This design is a binder for the MarR family transcriptional regulator from Thermoprotei, or possibly for one domain of it.

Target sequence: MLDEEFEVLYEVLLYPSINVNKLYQSLSGKISKVKLISLIKRLSDLGLIRTVRDPRHKQRIMLFLREDIQALAQRFLIEPINDKGRDVVKEAERLIRSYMEVASSVRDPVAKEFLKKLVTVEVDRLLSLVM

The starting binder is an antibody Fv, with a heavy chain (HC) and a light chain (LC), each numbered sequentially from its first residue: VH: QVQLTESGPGLVAPSQSLSITCTVSGFGLTKYDIHWVRQPPGKGLEWLVVIDRDGEADYNSALKSRLSISKDNSKSQVFLKMNSLQTDDTAMYYCARLPNFAYWGQGTTLTVSS VL: DIELTQSPATLSVTPGDSVSLSCRASQSISYFAHWYQQKSHESPRLLIKYAWVSVSGIPSRFSGSGSGTDFTLSINSVETEDFGMYFCQQDLFPYRTFGGGTKLEIK

The predicted pose of the binder on its target:
């Protein structure tokens, strides 16, 4: 999974229903608009995201992760707050154990690849909070 | 730590305007949406408005004609204004960041009374 | 707009009972339903996100289920600290809708 593909999926995970223009603004320092449109099409073709027209603003395209992926991936999100009471080792262990439990039930190799990269990124964020 | 704090006038006469400020800390307004929700005494939660990270807003359709929202990213403040207040606008007013990760302010009480 | 109907309006229980609270949407909201608890004189607290996803720090006796239009919050073996209001909320679109709430009280 390309880093840019992951960045798109991660932003949609954090902000379900995000429209394409807002997604671009979040990623404009990392991804050009032309490339973003291409990534959205590729991720939609892979079945990882879907597009829905905003019923209040029908020229806006909203983005959602596939519902099962959204629900499973929410378990791995961590709060990026440096809290002195935080047990980083225990939290990292929880993330890895949760992935191993979920990975056995996820049959889609593309969805599994996303969840694996998500856990890796979240563990890295935990480690960065203490450094 | 993430914190949201509402401040407002407390007591306002009917037909006047409300102005409430939400001050946030522990995160920046350039990446997160802020919602306003009110709760009349003894009643449920009523969503009012969201202001997104770009400063664009979506309003409760029933209240849209009376609501406006703005923010100052550099001051970490969100401003809610409601015009033409009536006694049934009496409520606790909350600002919140929802849902990833969910944080609510403690709320500020508005009483609309003559 | 999407309307959420919660039932029952009030649920009177004895500690130790297991209960279910219902939330019904006027149209499909997929998995985009969340549950909040609000105790007297407190701000709402998120219990369950995305229909069934547990929130860190929430007791395991709280669980969620459902998709589409029908959602359930289950509390296994109610404890005395569980009294209060319970609200469901949708966020399929940028605007939010809350249900009218269910009051959980001691019998």
């Amino acid at each position: 999974m390309l880093d840019e593909e992951f960045e798109v999926l991660y932003e949609v995970l954090l902000y379900p229903s995000i429209n394409v223009n807002k997604l671009y603004q979040s990623l404009s320092g990392k991804i050009s608009k032309v490339k973003l449109i291409s990534l959205i099409k590729r991720l939609s073709d892979l079945g990882l995201i879907r597009t829905v027209r905003d019923p209040r603003h029908k020229q806006r395209i909203m983005l959602f992760l596939r519902e099962d992926i959204q629900a499973l991936a929410q378990r791995f999100l961590i709060e990026p707050i440096n809290d002195k009471g935080r047990d980083v080792v225990k939290e990292a262990e929880r993330l890895i154990r949760s992935y191993m439990e979920v990975a056995s039930s996820v049959r889609d190799p593309v969805a599994k690849e996303f969840l694996k990269k998500l856990v890796t990124v979240e563990v890295d964020r935990l480690l960065s909070l203490v450094m | 730590q993430v914190q949201l704090t509402e401040s407002g006038p407390g007591l306002v006469a009917p037909s006047q305007s409300l102005s409430i400020t939400c001050t946030v800390s522990g995160f920046g307004l350039t990446k997160y949406d802020i919602h306003w929700v009110r709760q009349p005494p003894g009643k449920g939660l009523e969503w009012l408005v969201v202001i997104d990270r770009d400063g664009e807003a979506d309003y409760n359709s029933a209240l849209k004609s009376r609501l406006s929202i703005s923010k100052d990213n550099s001051k970490s403040q969100v401003f809610l204004k409601m015009n033409s207040l009536q006694t049934d606008d009496t409520a606790m007013y909350y600002c919140a960041r929802l849902p990833n990760f969910a944080y609510w302010g403690q709320g500020t009480t508005l009483t609309v009374s003559s | 707009d999407i309307e959420l109907t919660q039932s029952p309006a009030t649920l009177s229980v004895t500690p130790g009972d297991s209960v279910s609270l219902s939330c019904r949407a006027s149209q499909s909201i997929s998995y985009f339903a969340h549950w909040y608890q609000q105790k007297s004189h407190e701000s709402p607290r998120l219990l369950i996100k995305y229909a069934w996803v547990s929130v860190s720090g929430i007791p395991s006796r709280f669980s969620g289920s459902g998709s589409g239009t029908d959602f359930t919050l289950s509390i296994n073996s109610v404890e005395t600290e569980d009294f209060g209001m319970y609200f469901c909320q949708q966020d399929l679109f940028p605007y939010r809708t809350f249900g009218g709430g269910t009051k959980l009280e001691i019998k």

Every structure and every outcome below is computed by a prediction model, not measured, so whether any of these designs really binds is unknown.

Variant 1: HC position 53 and LC position 32

What happens when HC arginine 53 to tryptophan, in CDR-H2, is combined with LC phenylalanine 32 to tyrosine, in CDR-L1?

Result: The pair is expected to reduce affinity, so the start remains the running best. HC Arg53 forms a salt bridge with target Glu11, hydrogen-bonds to Ser26 and packs against Tyr15. HC Trp53 stacks on Tyr15, Lys22 and Ser26 but has no charge to offer Glu11, which probably costs more than the added surface returns. LC Tyr32 keeps Phe64 and loses Pro16, so its share of the result is unclear.

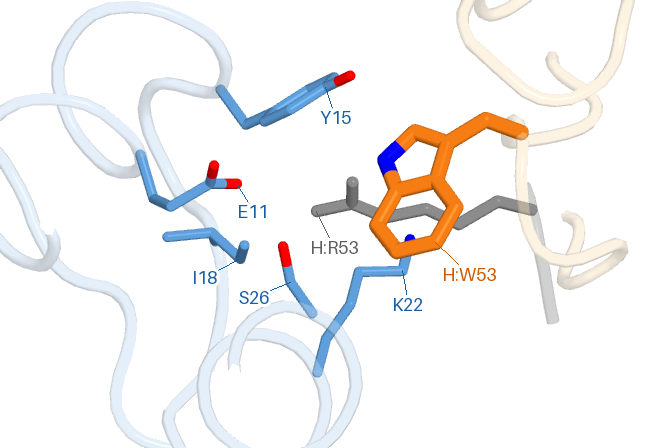
With the old side chain in gray, the new one in orange and the target in blue, HC arginine 53 to tryptophan is shown near target Glu11, Tyr15, Lys22 and Ser26. In every panel, a dashed line is a polar contact in that particular model; some don't hold up in repeat predictions, and the text doesn't count them.

Variant 2: HC position 56

How does HC glutamate 56 to aspartate, a shortening by one carbon in CDR-H2, affect the design?

Result: Predicted binding is stronger, and the replacement is carried forward. HC Glu56 has a salt bridge with target Lys22; HC Asp56 keeps it and also packs on the lysine. Neighboring HC Asp54 now pairs with Lys22 too, while LC Asp1 loses its salt bridge with Arg56. Closer acidic company around Lys22 may explain the gain.

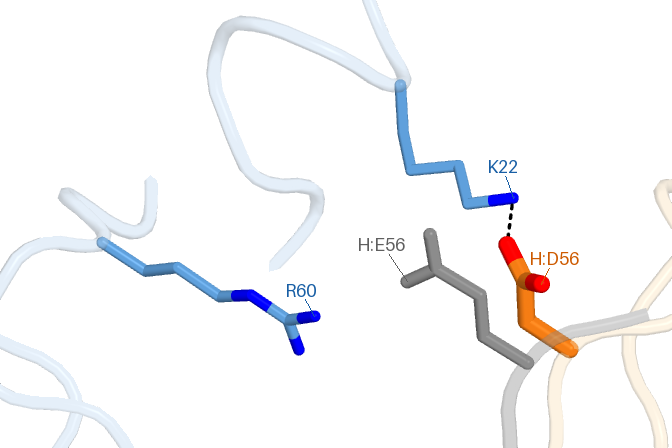
HC glutamate 56 to aspartate, drawn with target Lys22 and Arg60.

Variant 3: HC position 101 and LC positions 31 and 92

What if three hydrophobic contacts are trimmed together: HC phenylalanine 101 to asparagine in CDR-H3, LC tyrosine 31 to leucine in CDR-L1, and LC leucine 92 to valine in CDR-L3?

Result: The set is expected to hurt, and the running best stands. HC Phe101 covers target Leu77, Ile78, Glu79 and Pro80, whereas HC Asn101 only grazes Glu79. LC Leu31 still packs on Glu67, but LC Val92 has a looser hold on Phe64 than leucine had. The lost hydrophobic cover is a likely cause, though the three replacements can't be separated.

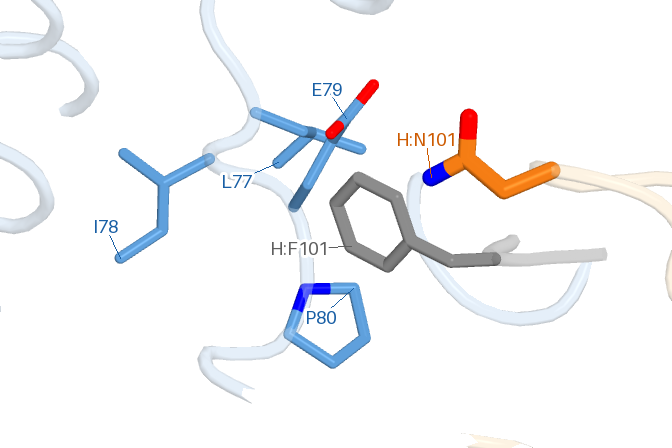
HC phenylalanine 101 to asparagine, beside target Leu77, Ile78, Glu79 and Pro80.

Variant 4: HC positions 33, 53 and 54

Can the heavy chain take HC aspartate 33 to glycine in CDR-H1, together with HC arginine 53 to glutamate and HC aspartate 54 to valine in CDR-H2?

Result: Predicted binding is far weaker, and nothing is kept. HC Arg53 pairs with target Glu11, but HC Glu53 sets a second negative charge near it. HC Val54 packs on Gln25 and gives up the salt bridge that HC Asp54 makes with Lys22. Repulsion at Glu11 probably contributes. Position 33 has no steady contact either way, and the shares of the three remain unknown.

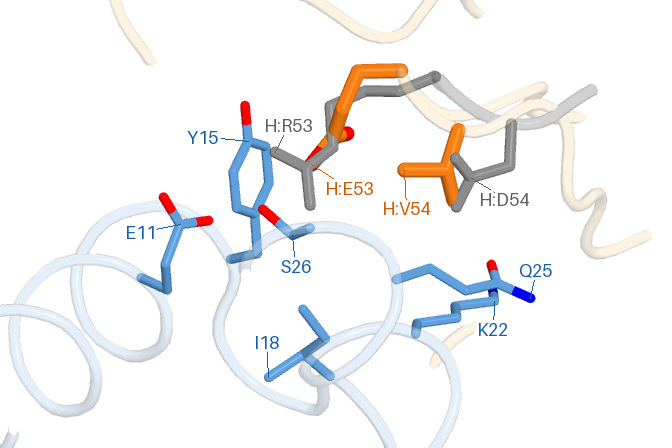
HC arginine 53 to glutamate and HC aspartate 54 to valine, near target Glu11, Tyr15, Lys22 and Gln25.

Variant 5: HC position 53 and LC position 50

What is the effect of HC arginine 53 to leucine in CDR-H2 with LC tyrosine 50 to serine in CDR-L2?

Result: This variant is expected to reduce affinity greatly, and the running best is unchanged. HC Arg53 reaches target Glu11, Tyr15 and Ser26, and LC Tyr50 lies on Gln74. With both replaced, the model can't place the binder reliably, so there are no new contacts to interpret. Losing a charged and an aromatic anchor together is a plausible reason.

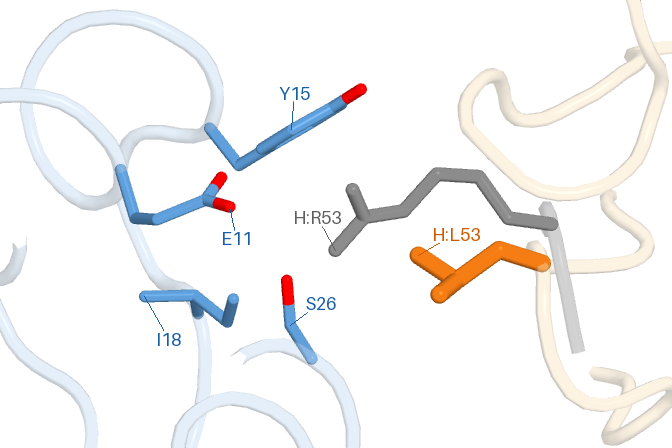
HC arginine 53 to leucine, with target Glu11, Tyr15, Ile18 and Ser26.

Variant 6: LC position 30

Does a negative charge suit CDR-L1, where LC serine 30 to glutamate is the only replacement?

Result: Predicted binding is about the same, so the running best keeps its serine. LC Ser30 hydrogen-bonds to target Glu67. LC Glu30 instead forms a salt bridge with Arg50 while sitting close to the like-charged Glu67. The attraction and the repulsion may roughly cancel.

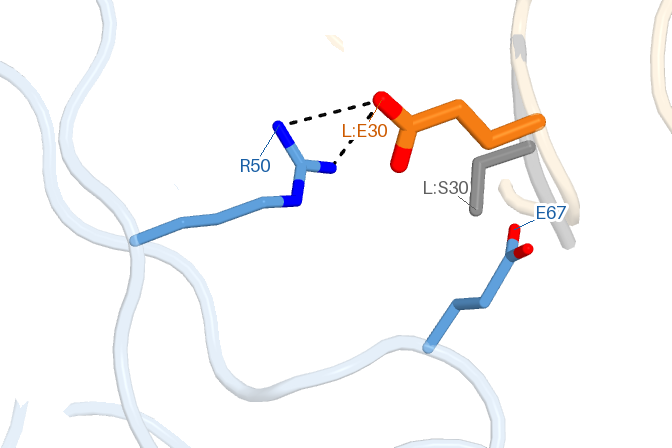
LC serine 30 to glutamate, between target Arg50 and Glu67.

Variant 7: LC positions 31 and 50

How do two ring swaps on the light chain fare: LC tyrosine 31 to histidine in CDR-L1 and LC tyrosine 50 to tryptophan in CDR-L2?

Result: Together they are expected to hurt, and neither is adopted. Yet contacts are gained: LC His31 packs on target Gln70 as well as Glu67, and LC Trp50 touches Pro16 and hydrogen-bonds to Gln74, where LC Tyr50 only packs. The contacts don't explain the drop, nor show which replacement causes it.

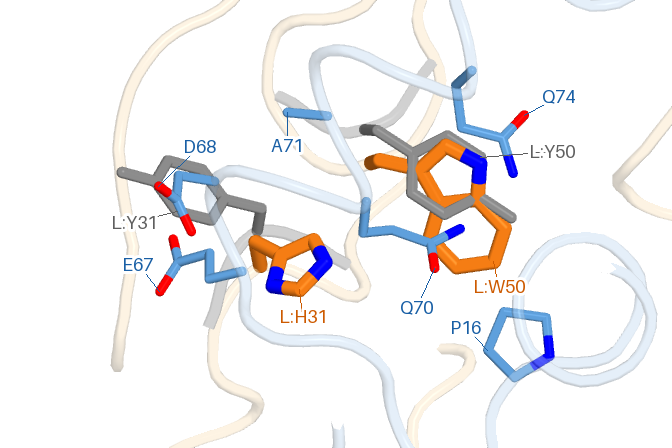
LC tyrosine 31 to histidine and LC tyrosine 50 to tryptophan, with target Pro16, Glu67, Gln70 and Gln74.

Variant 8: HC positions 54 and 101 and LC position 32

What comes of HC aspartate 54 to phenylalanine in CDR-H2, HC phenylalanine 101 to arginine in CDR-H3 and LC phenylalanine 32 to tyrosine in CDR-L1?

Result: The trio is expected to enhance affinity, and all three become part of the running best. HC Phe54 trades a salt bridge with target Lys22 for packing on Lys22, Gln25 and Ser26. HC Arg101 gives up Leu77 but gains a salt bridge with Glu122 and hydrogen bonds to Tyr10 and the backbone of Ile78, despite lying near like-charged Arg125. LC Tyr32 still packs on Pro16 and Phe64. The new charge pairing at Glu122 may help, but no single replacement can claim the credit.

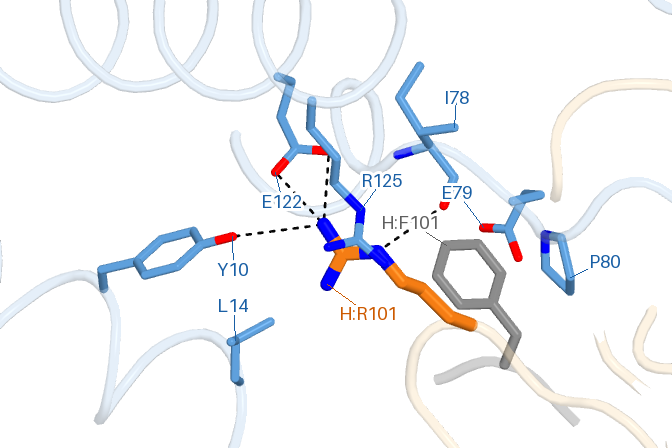
HC phenylalanine 101 to arginine, among target Tyr10, Ile78, Pro80, Glu122 and Arg125.

Variant 9: HC position 33

Is there room for a large ring in CDR-H1, through HC aspartate 33 to tryptophan?

Result: Predicted binding is weaker, and the aspartate stays. HC Asp33 hardly meets target Tyr15, while HC Trp33 packs on it directly. In the same model HC Arg53 no longer packs on Tyr15, so the bulky newcomer may be displacing a contact that matters more.

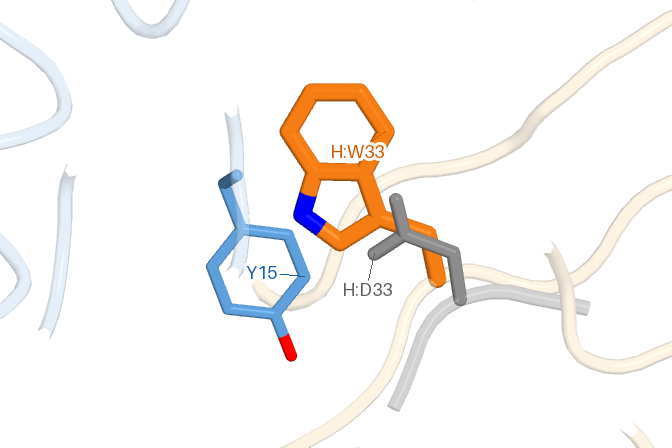
HC aspartate 33 to tryptophan, next to target Tyr15.

Variant 10: HC position 98 and LC position 94

What do two larger rings bring, with HC leucine 98 to phenylalanine in CDR-H3 and LC proline 94 to tyrosine in CDR-L3?

Result: Predicted binding is stronger, and both replacements are carried forward. LC Pro94 has only a faint contact with target Arg56. LC Tyr94 hydrogen-bonds to Asn19 and Asp54 and packs on Met62, a likely source of the gain because tyrosine offers both a polar group and a ring. HC residue 98 has no steady target contact before or after, so its part is uncertain.

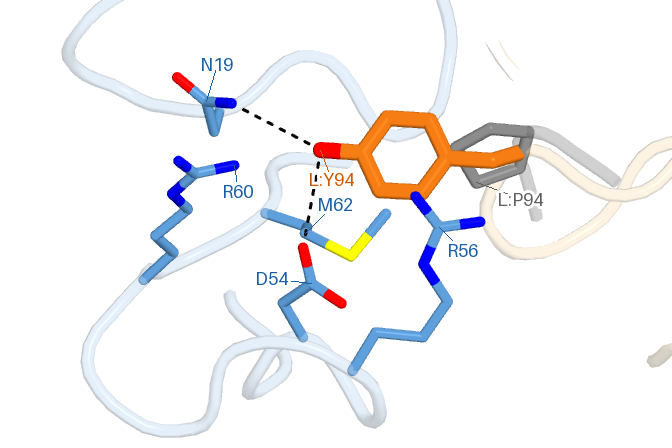
LC proline 94 to tyrosine, near target Asn19, Asp54, Arg56 and Met62.

Variant 11: LC position 29

Does a slightly smaller side chain matter in CDR-L1, when LC isoleucine 29 becomes valine (LC isoleucine 29 to valine)?

Result: Affinity is expected to stay about level, and the isoleucine is retained. Neither side chain has a steady contact with the target. The hydrogen bond from HC Arg53 to target Tyr15 disappears from the model, with no clear effect on the ranking. So similar a replacement, away from the target, would probably change little.

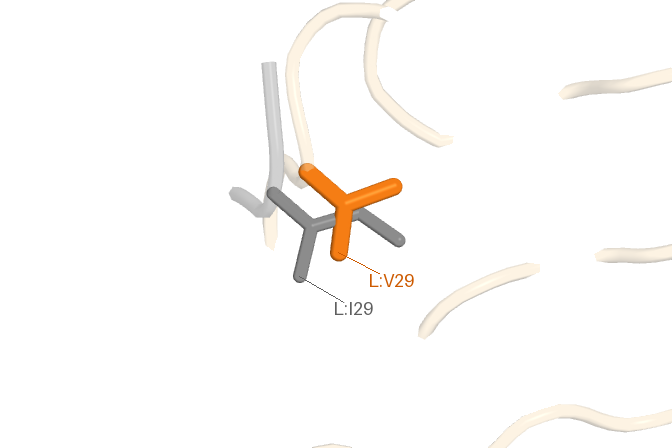
LC isoleucine 29 to valine, with no target residue close enough to be drawn.

Variant 12: HC position 53

What does HC arginine 53 to leucine do in CDR-H2 when nothing else changes?

Result: Predicted binding is far weaker, and the arginine remains. HC Arg53 holds target Glu11 by a salt bridge and Tyr15 by packing and a hydrogen bond. HC Leu53 loses all of these and only brushes Lys22 and Ser26. As a lone replacement, it points to the arginine itself, most likely because leucine can't answer the charge of Glu11.

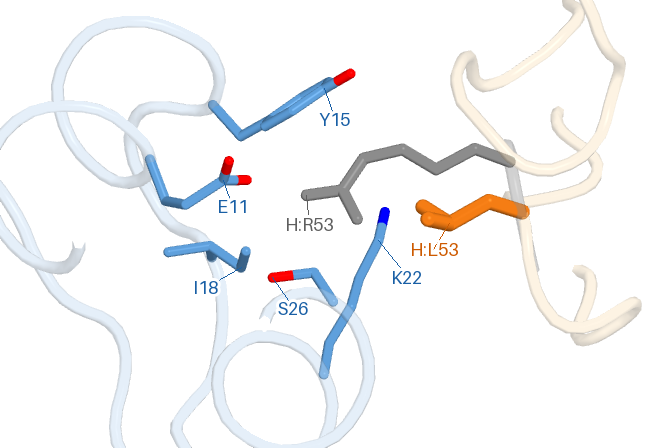
HC arginine 53 to leucine in the updated design, with target Glu11, Tyr15, Lys22 and Ser26.

Variant 13: HC positions 54 and 101 and LC position 94

How does the design respond to HC phenylalanine 54 to histidine, HC arginine 101 to phenylalanine and LC tyrosine 94 to methionine?

Result: The three together are expected to reduce affinity severely, and none is kept. HC His54 stays on target Gln25 and Ser26 but leaves Lys22. HC Phe101 has no steady contact, so the salt bridge with Glu122 is gone. LC Met94 lacks the hydrogen bonds to Asn19 and Asp54. Lost polar and charged partners are a probable cause, shared in unknown proportion.

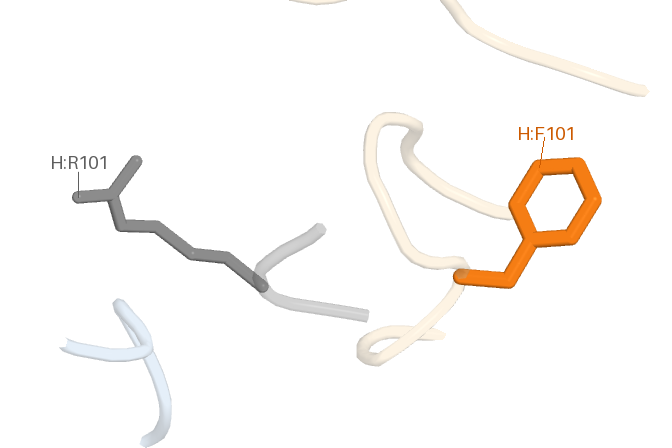
HC arginine 101 to phenylalanine, with the old binder laid onto the new pose and no target residue close enough to be drawn.

Variant 14: HC positions 54 and 101 and LC position 93

What follows from HC phenylalanine 54 to leucine, HC arginine 101 to glutamate and LC phenylalanine 93 to glutamine, the last in CDR-L3?

Result: Predicted binding is much weaker, and the running best holds. HC Glu101 loses target Glu122 and sits near like-charged Glu79. LC Phe93 covers Val52, Pro55, Met62 and Phe64, while LC Gln93 scarcely meets Pro55. HC Leu54 still packs on Lys22 and Gln25. The whole binder shifts, so the reversed charge and lost hydrophobic cover are only likely contributors.

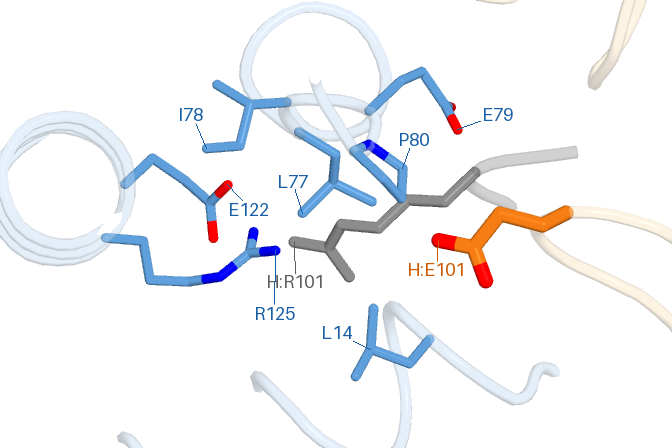
HC arginine 101 to glutamate, near target Ile78, Glu79, Pro80, Glu122 and Arg125.

Variant 15: HC positions 100 and 101

Can CDR-H3 do without two polar side chains, with HC asparagine 100 to leucine and HC arginine 101 to threonine?

Result: The pair is expected to hurt, and both original residues stay. HC Asn100 hydrogen-bonds to target Gln74 and the backbone of Leu14; HC Leu100 only packs on Leu14. HC Thr101 keeps Pro80 but is too short and uncharged to replace the salt bridge with Glu122. Those losses probably outweigh the small gains elsewhere.

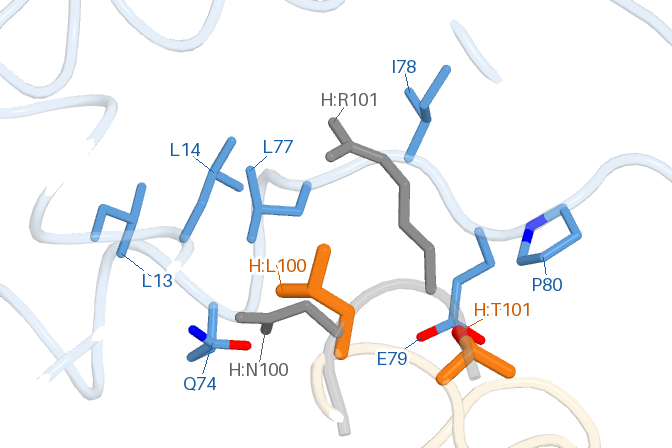
HC asparagine 100 to leucine and HC arginine 101 to threonine, with target Leu14, Gln74, Ile78 and Pro80.

Variant 16: HC positions 54 and 101

What do HC phenylalanine 54 to tyrosine and HC arginine 101 to leucine do as a pair?

Result: Predicted binding is weaker, and neither is taken up. HC Tyr54 keeps target Lys22 and Gln25 and hydrogen-bonds to the backbone of Ser26. HC Leu101 packs on Glu79 and Pro80 but loses Glu122 and the backbone of Ile78. The missing arginine charge is the likelier cause, though the pair doesn't prove it.

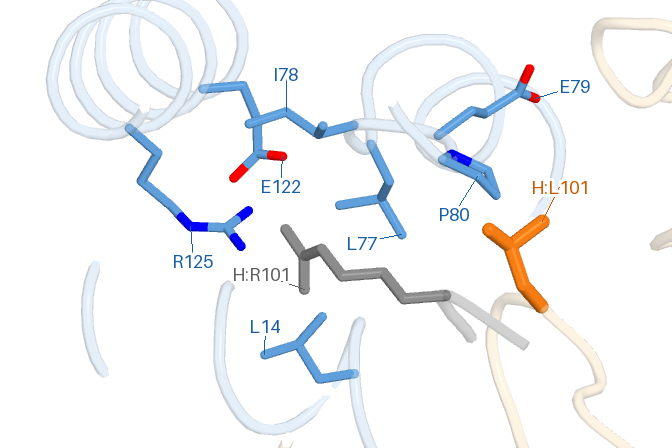
HC arginine 101 to leucine, beside target Ile78, Glu79, Pro80, Glu122 and Arg125.

The overall best

The best design is the one reached with variant 10. It carries HC Asp56, Phe54, Arg101 and Phe98, and LC Tyr32 and Tyr94, and its predicted binding is far stronger than that of the start: VH: QVQLTESGPGLVAPSQSLSITCTVSGFGLTKYDIHWVRQPPGKGLEWLVVIDRFGDADYNSALKSRLSISKDNSKSQVFLKMNSLQTDDTAMYYCARFPNRAYWGQGTTLTVSS VL: DIELTQSPATLSVTPGDSVSLSCRASQSISYYAHWYQQKSHESPRLLIKYAWVSVSGIPSRFSGSGSGTDFTLSINSVETEDFGMYFCQQDLFYYRTFGGGTKLEIK

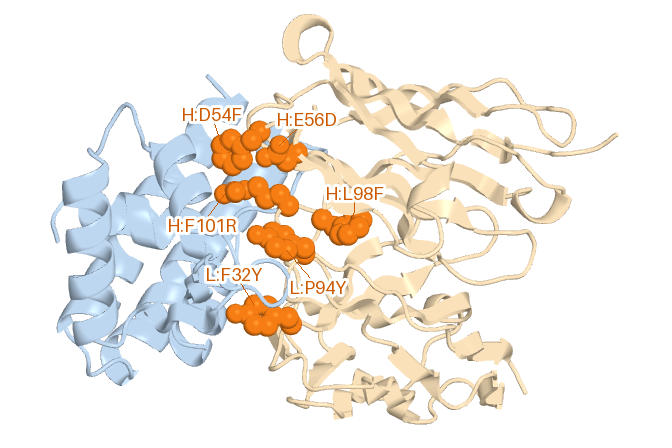
The whole final complex, with the target in pale blue, the binder in pale orange and the side chains that differ from the start as orange spheres.

What this target wants from a binder

The clearest preference is for arginine at HC 53, facing target Glu11 and Tyr15. Leucine alone is predicted to be far worse, and tryptophan and glutamate also sit in weaker variants. Nearby, Lys22 suits a short acid at HC 56. At HC 54, phenylalanine belongs to the best design, and variants with valine, histidine, leucine or tyrosine there all rank lower, but always alongside other replacements. A bulky tryptophan at HC 33 is best avoided.

In CDR-H3, the predictions favor a long, positive side chain at HC 101, within reach of Glu122. Every other residue tried there appears in a weaker design, though never as the only replacement. Polar asparagine at HC 100 also looks worth keeping, with the same doubt.

On the light chain, LC 94 seems to want a tyrosine that can both hydrogen-bond to Asn19 and Asp54 and pack on Met62. LC Phe93 offers hydrophobic cover over Val52, Pro55, Met62 and Phe64, and tyrosine at LC 31 and 50 has not been bettered, but these positions were only tested in combinations. LC 29 and 30 tolerate the replacements tried. Overall, the predictions favor matching the target's charges and keeping aromatic cover, and they warn against placing negative charge near Glu11 or Glu79.